Phe111 stands out in this helical site on a MarR family transcriptional regulator from Arthrobacter: its aromatic ring offers a broad nonpolar surface to a 69-residue minibinder.

Target sequence: MPPQGAPELLRLLQQFTVATDRYVDAVSDRTELHRTDLNALAVMAAAEREGQTVTPSSLRHALNLSSPATTALVDRLDRAGHVTRSRSNSDRRQVHLEMTDTARSTGASMFLPLAQAISPLIARLSPAELQTVTTFMRQAILATEQAGQQASDLQANGVIPEAPVTDRPLRE

Starting binder: SRAEELLEELIERAGPTEGLAEYMWYVFLGYRAHKARHGGPPTAEEMEQILEDAAEEALEVVERRRRRQ

Backbone model:
Amino acid sequence: MPPQGAPELLRLLQQFTVATDRYVDAVSDRTELHRTDLNALAVMAAAEREGQTVTPSSLRHALNLSSPATTALVDRLDRAGHVTRSRSNSDRRQVHLEMTDTARSTGASMFLPLAQAISPLIARLSPAELQTVTTFMRQAILATEQAGQQASDLQANGVIPEAPVTDRPLRE
Amino acid sequence: SRAEELLEELIERAGPTEGLAEYMWYVFLGYRAHKARHGGPPTAEEMEQILEDAAEEALEVVERRRRRQ
Repeated sequence: MPPQGAPELLRLLQQFTVATDRYVDAVSDRTELHRTDLNALAVMAAAEREGQTVTPSSLRHALNLSSPATTALVDRLDRAGHVTRSRSNSDRRQVHLEMTDTARSTGASMFLPLAQAISPLIARLSPAELQTVTTFMRQAILATEQAGQQASDLQANGVIPEAPVTDRPLRE
Repeated sequence: SRAEELLEELIERAGPTEGLAEYMWYVFLGYRAHKARHGGPPTAEEMEQILEDAAEEALEVVERRRRRQ
């Protein structure tokens, strides 16, 4: 028999998933940037980490955009102070795109309220409480990933028909 | 894990609130960059790499910010 509180914990896991998803959606909406603009900053950050040059052409290909849509996107990011243009030393017709420090710091500020809410909760846990919560969360994540893999394997073998619904809970 | 070690260093240098905010931002960016490049969600192995890269990026940004003070 499940221990007392098991149904509440199961409900809370679902509510937490929805709450974090809604926060991330709100971050996307609250930036004065379009969803595609955020994707562009993400591509630029990854390229910067890898030491790769970003051009309007490489950005267009990474985002699967038209040439006019890419130009509009770069203009918006430039106007907002998130991207700068520079010319290549080897080919002055080639434009290089770089993220600004403002873009780096502005993005983190979107997650500051969540970090401010969560950090004290973690800090108040005793070492034993922290160990218990961490162990449960790790096991829950692994179990979720394994269940997802098993569902994919069963669908691929035709044992269980795929459900036509989204994986996002809608009752919350 | 590697990501956990980097997070410890990040928190030590930026504090738990600012460190966590930086980390969350770069996880958000890494996940979106992956989907934009590959057209779908990362595998578990790819997600682990995203988490490690996010921690490294957050740490680098925090270090750069401290030097400009």

The binder's second helix surrounds target Phe111 with Ala21, Met24, Trp25 and Phe28, while its third helix faces several charged target residues. Every structure and binding outcome here is computed rather than measured. All edits are to the binder, each made on the best design so far.

## Candidate 1

If Ala33Phe were the only change to the starting design, would predicted binding stay the same?

Prediction: Yes, about the same, so the edit is dropped. Ala33, on the binder's second helix, rests against target Ala42. The ring also reaches target Val43, but binder Arg32 loses its hydrogen bond to target Asn39, perhaps offsetting the gain.

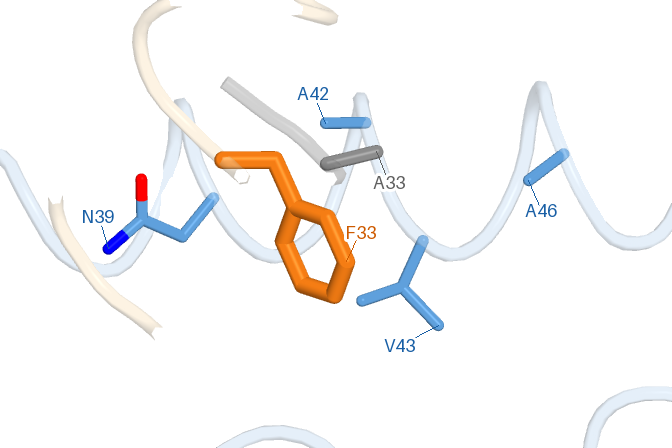
Ala33Phe, with the old side chain gray, the new one orange, and target Asn39, Ala42, Val43 and Ala46 blue. Only one of the repeated predictions is pictured each time, with dashes for its possible hydrogen bonds; a bond that most other predictions lack is treated as absent in the text.

## Candidate 2

Where does Pro41Leu land relative to the best design so far?

Prediction: Above it, and the edit is kept. Neither side chain at this binder loop position makes lasting contact with the target. Binder Val61 newly meets target Arg104, which may reflect a shift in the helices, but the contacts offer no direct explanation.

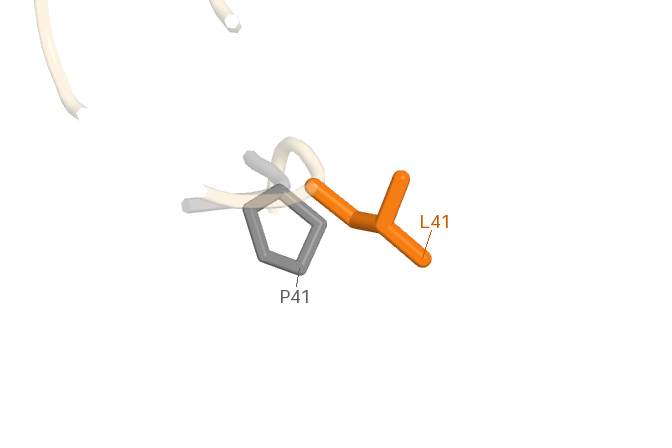
Pro41Leu, with no target residue near enough to draw.

## Candidate 3

Does Ala33Gly/Glu57Lys lose predicted affinity?

Prediction: Yes, and both edits are dropped. Glycine only grazes target Ala42 and Val43, and it generally destabilizes helices. On the third helix, lysine turns a like-charge pairing with target Glu48 into a salt bridge, but approaches the target's positive Arg104. This pair alone cannot show which edit is responsible.

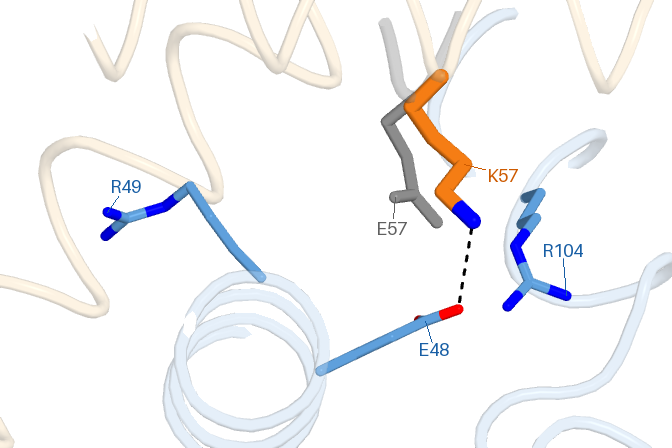
Glu57Lys beside target Glu48, Arg49 and Arg104.

## Candidate 4

Is modelled binding better after Glu57Gln, or not?

Prediction: Not better; roughly unchanged, so the glutamate stays. Glutamine removes the negative charge near target Glu48, hydrogen-bonds to the backbone of target Ala45 and lies against target Arg49. Binder Val61 leaves target Arg104, however, possibly cancelling the benefit.

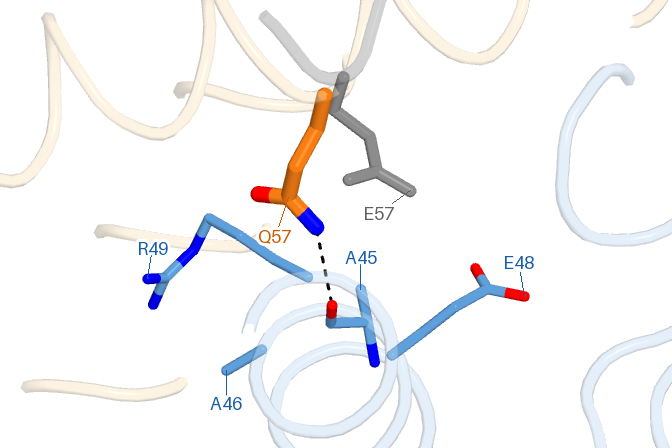
Glu57Gln among target Ala45, Ala46, Glu48 and Arg49.

## Candidate 5

Does Met24Glu/Arg32Gln push predicted affinity up or down?

Prediction: Down, and the pair is discarded. Binder Met24 touches target Phe111 and Leu114, whereas glutamate keeps only Phe111 and brings charge to a nonpolar patch. Farther along the second helix, Gln32 retains target Leu38 but lacks arginine's hydrogen bond to target Asn39. Either change could be costly.

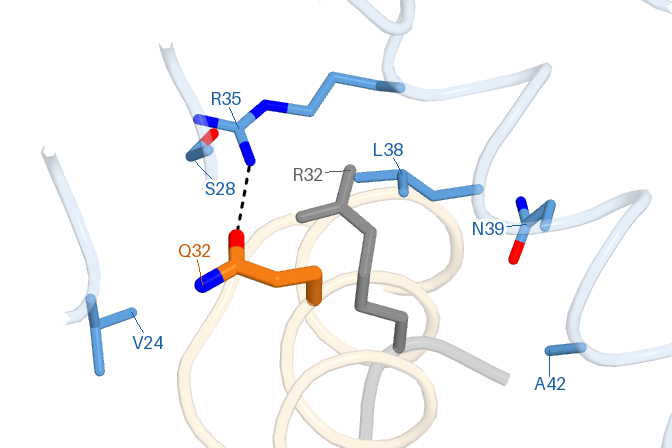
Arg32Gln near target Arg35, Leu38 and Asn39.

## Candidate 6

If Met24Ile/Arg68His were the only difference from the best design so far, would computed binding hold steady?

Prediction: No, it would fall sharply, so neither edit is kept. Isoleucine, branched and shorter than methionine, touches target Phe111 but misses Leu114. Near the binder's end, histidine gives up arginine's salt bridge to target Asp101. Both losses may contribute.

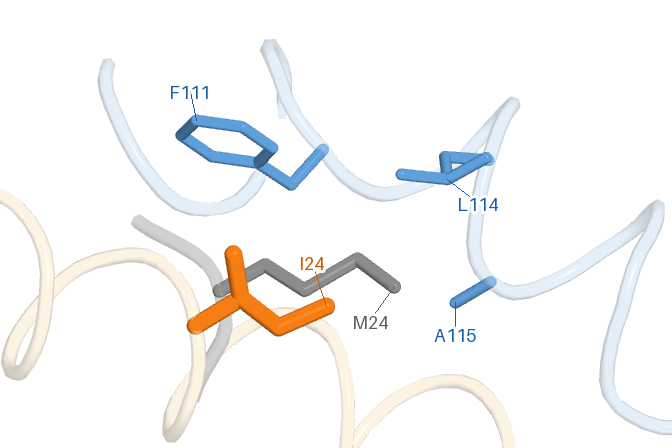
Met24Ile beside target Phe111, Leu114 and Ala115.

## Candidate 7

Where does Arg32Lys/Arg64Lys stand against the best design so far?

Prediction: On par, and it is not adopted. Binder Lys32 preserves both the contact with target Leu38 and the hydrogen bond to Asn39, as suits another long side chain with a donor tip. On the third helix, Lys64 avoids arginine's like-charge approach to target Arg104 but finds no stable partner.

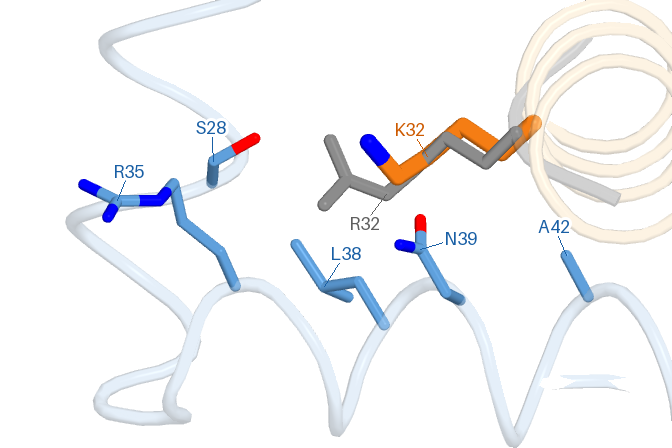
Arg32Lys near target Ser28, Arg35, Leu38 and Asn39.

## Candidate 8

Is Ala36Ile/Glu56Arg expected to lose affinity?

Prediction: No, it gains affinity, and both edits carry forward. On the binder's second helix, Ala36 touches only target Asn39; isoleucine extends to the target's nonpolar Val43 and Leu63. Third-helix position 56 has no consistent target contact before or after. The added packing is a plausible explanation, though neither edit is tested alone.

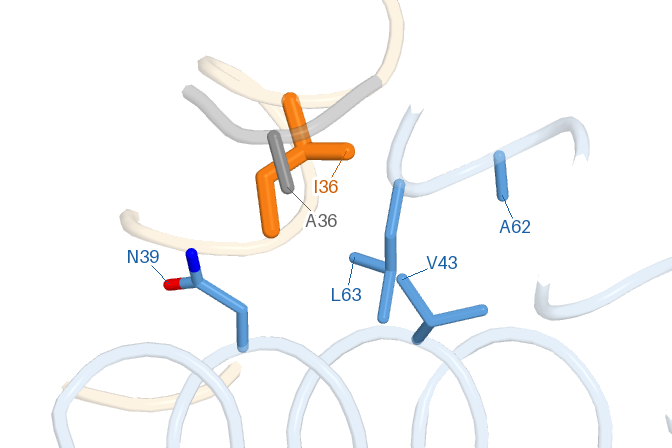
Ala36Ile among target Asn39, Val43, Ala62 and Leu63.

## Candidate 9

Does Arg32Lys alone improve predicted binding, or not?

Prediction: No, it is essentially unchanged, and arginine stays. Both side chains lie along target Leu38, Asn39 and Ala42 and hydrogen-bond to Asn39. Reach and a donor group seem to matter more than arginine's particular tip.

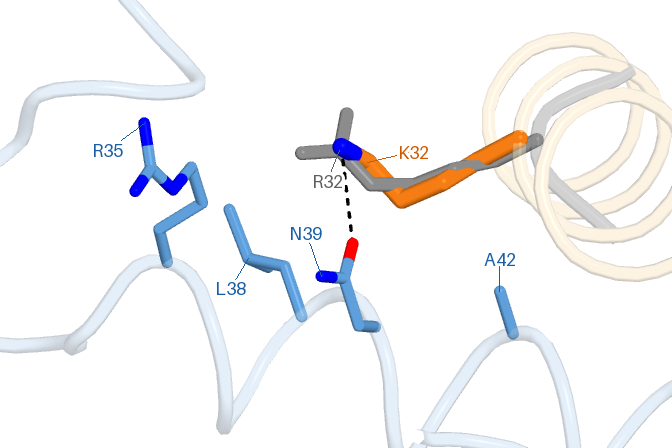
Arg32Lys beside target Arg35, Leu38, Asn39 and Ala42.

## Candidate 10

Which way does Met24Trp/Arg32Trp move modelled affinity?

Prediction: Far down, and the pair is dropped. Binder Trp24 adds target Ala115 and Ile118 to methionine's partners. Binder Trp32 leans on target Arg35 and Leu38 but loses Ala42 and the Asn39 hydrogen bond. That lost bond, or the difficulty of fitting two bulky rings, may outweigh the extra contact.

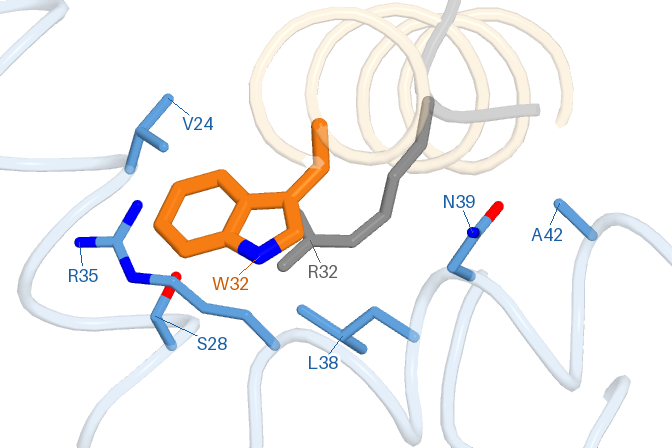
Arg32Trp near target Arg35, Leu38, Asn39 and Ala42.

## Candidate 11

With Glu22Ala/Arg37Val as the only difference, would predicted binding remain the same?

Prediction: No, it would decrease, so both edits are left out. Each shortens a second-helix side chain. Alanine scarcely reaches target Ala108, where glutamate rests, and valine cannot replace arginine's salt bridge to target Glu50. Their separate costs are unknown.

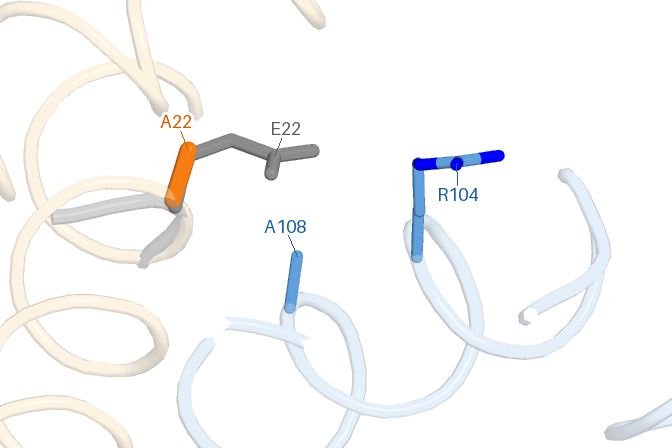
Glu22Ala beside target Arg104 and Ala108.

## Candidate 12

How does Thr17Glu compare with the best design so far?

Prediction: About level, and threonine stays. Early in the binder's second helix, Thr17 touches target Ala115 and Gln116, while glutamate keeps only Gln116. This edge of the interface may be exposed enough to tolerate charge.

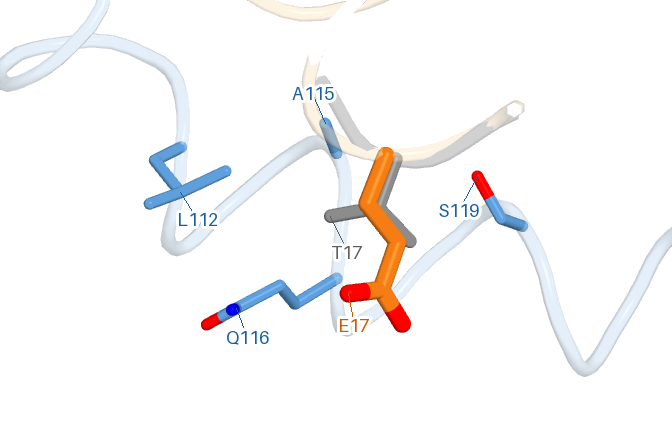
Thr17Glu near target Leu112, Ala115, Gln116 and Ser119.

## Candidate 13

Does Trp25Thr lose computed affinity?

Prediction: No, affinity is roughly preserved, though the edit is not kept. Tryptophan spans target Leu38, Gly107, Ala108, Met110 and Phe111. The much smaller threonine sits against Gly107 and hydrogen-bonds to the target backbone at Gly107 and Ala108. These bonds, with a new salt bridge from binder Arg64 to target Glu48, may compensate for the lost packing.

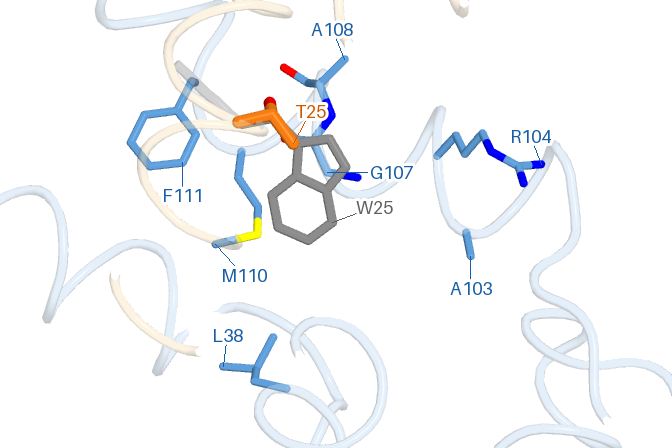
Trp25Thr among target Leu38, Gly107, Ala108, Met110 and Phe111.

## Candidate 14

Is binding expected to be better after Leu29Phe, or not?

Prediction: It is worse, so leucine remains. Midway along the second helix, the ring keeps leucine's contacts with target Leu41 and Ala42 and adds Ala45. Yet binder Phe28 leaves target Leu38, and binder Arg68 loses its salt bridge to target Asp101. Despite gains elsewhere, the larger side chain may disturb how the binder sits.

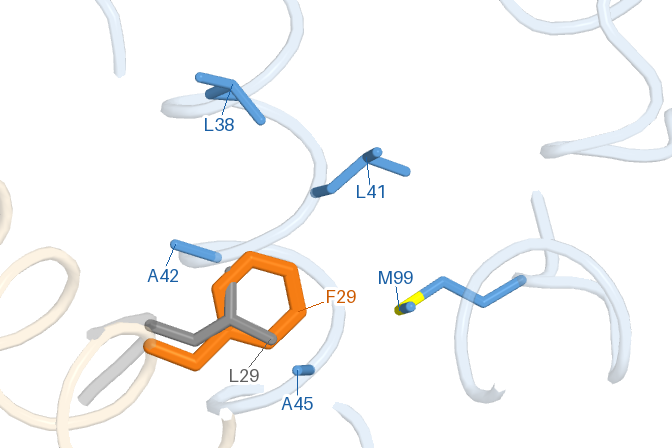
Leu29Phe beside target Leu38, Leu41, Ala42 and Ala45.

## Candidate 15

Does Glu57Lys alone push predicted affinity up or down?

Prediction: Neither direction, it seems, and the edit is dropped. Glutamate's salt bridge to target Arg49 gives way to lysine's bridge to target Glu48, near the target's positive Arg104. This apparently even trade points toward Ala33Gly as the liability in candidate 3, although the surrounding design now differs.

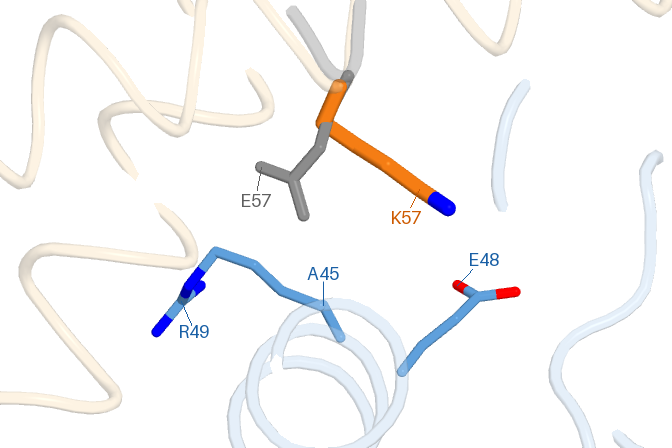
Glu57Lys near target Ala45, Glu48 and Arg49.

## Candidate 16

If only Ala21Val/Arg32Gln were introduced, would modelled binding be unchanged?

Prediction: No, it would weaken, and neither edit is kept. Binder Ala21 touches target Phe111 and Leu112; valine exchanges Phe111 for target Ala108. Binder Gln32 still hydrogen-bonds to target Asn39 but loses arginine's packing along target Leu38, Asn39 and Ala42. Glutamine may be too short, though it is never tested alone.

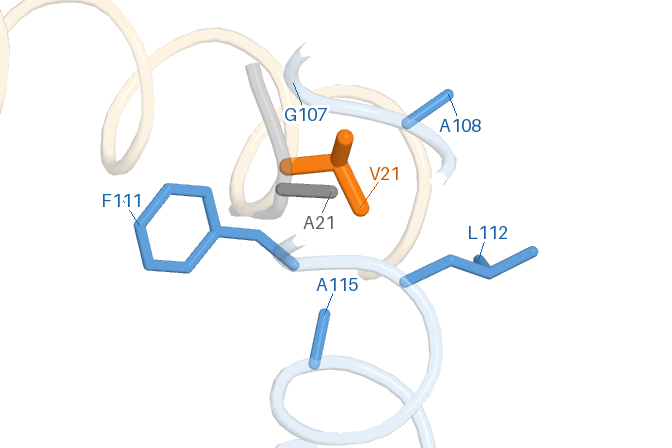
Ala21Val among target Ala108, Phe111 and Leu112.

## Candidate 17

Where does Glu57Ala land relative to the best design so far?

Prediction: On par, and it is not adopted. Alanine gives up glutamate's packing and salt bridge with target Arg49 and finds no replacement. That bridge apparently contributes little, as is common where water competes for surface charges.

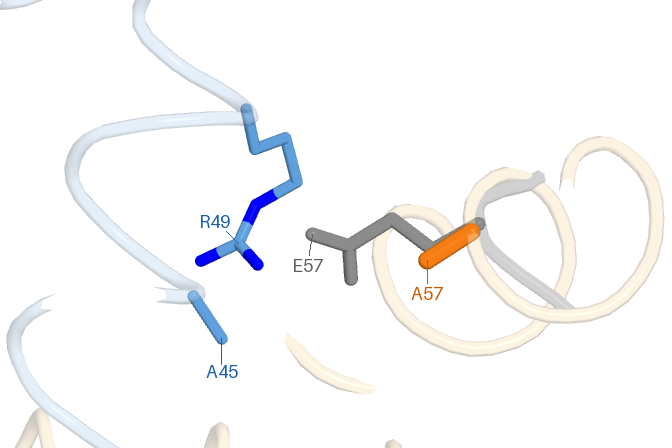
Glu57Ala beside target Ala45 and Arg49.

## Candidate 18

Does Glu22Leu/Glu57Gln lose predicted affinity?

Prediction: No, it gains affinity, and both edits are kept. Binder Leu22 offers a nonpolar surface to target Ala108 and newly reaches Ser105. Binder Gln57 replaces the salt bridge to target Arg49 with hydrogen bonds to that residue and the target's Ala45 backbone. Binder Tyr26 also gains a hydrogen bond to the backbone of target Arg104. Since Glu57Gln alone is neutral on an earlier design, the benefit may come from leucine or from the combination.

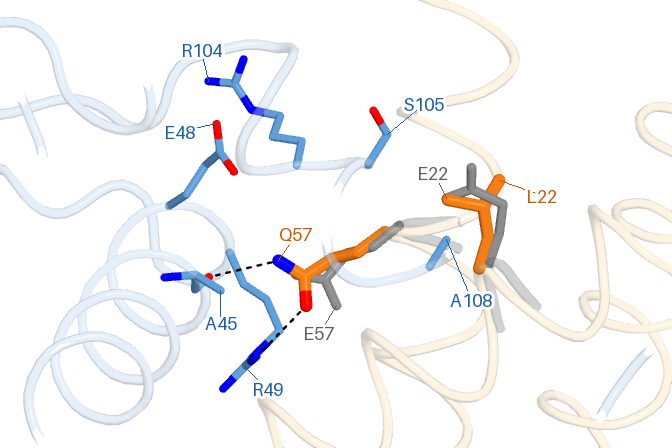
Glu22Leu/Glu57Gln with target Ala45, Arg49, Arg104, Ser105 and Ala108.

## The resulting design

Candidate 18 is the best overall and is predicted to bind far better than the start. It carries Glu22Leu/Ala36Ile/Pro41Leu/Glu56Arg/Glu57Gln.

Final binder: SRAEELLEELIERAGPTEGLALYMWYVFLGYRAHKIRHGGLPTAEEMEQILEDAARQALEVVERRRRRQ

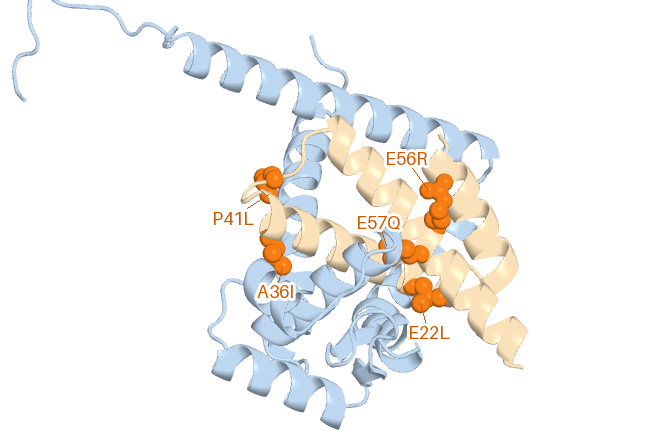
The final complex, with the target pale blue, the binder pale orange and side chains that differ from the start as orange spheres.

The predictions favor a second helix with a closely fitted nonpolar face. Binder Ala21, flexible Met24 and aromatic Phe28 surround target Phe111, while position 25 accepts either tryptophan's packing or threonine's hydrogen bonds. Binder Leu29 and Ala33 cover target Ala42. Binder Leu22 and Ile36, each introduced with a partner edit, extend this face toward target Ser105 at one end and target Val43 and Leu63 at the other. Leucine is also favored at binder loop position 41, for unclear reasons.

For polar contacts, the models favor arginine or lysine at binder position 32, long enough to lie against target Leu38 while bonding to Asn39. The best design also retains salt bridges from binder Arg37 and Arg68 to target Glu50 and Asp101, respectively, whereas binder positions 17 and 57 are tolerant. The predictions argue against phenylalanine at binder position 29 and, less directly because the evidence comes from paired edits, against glycine at 33, valine at 21 or 37, glutamine or tryptophan at 32, and charged, branched or bulky replacements for Met24.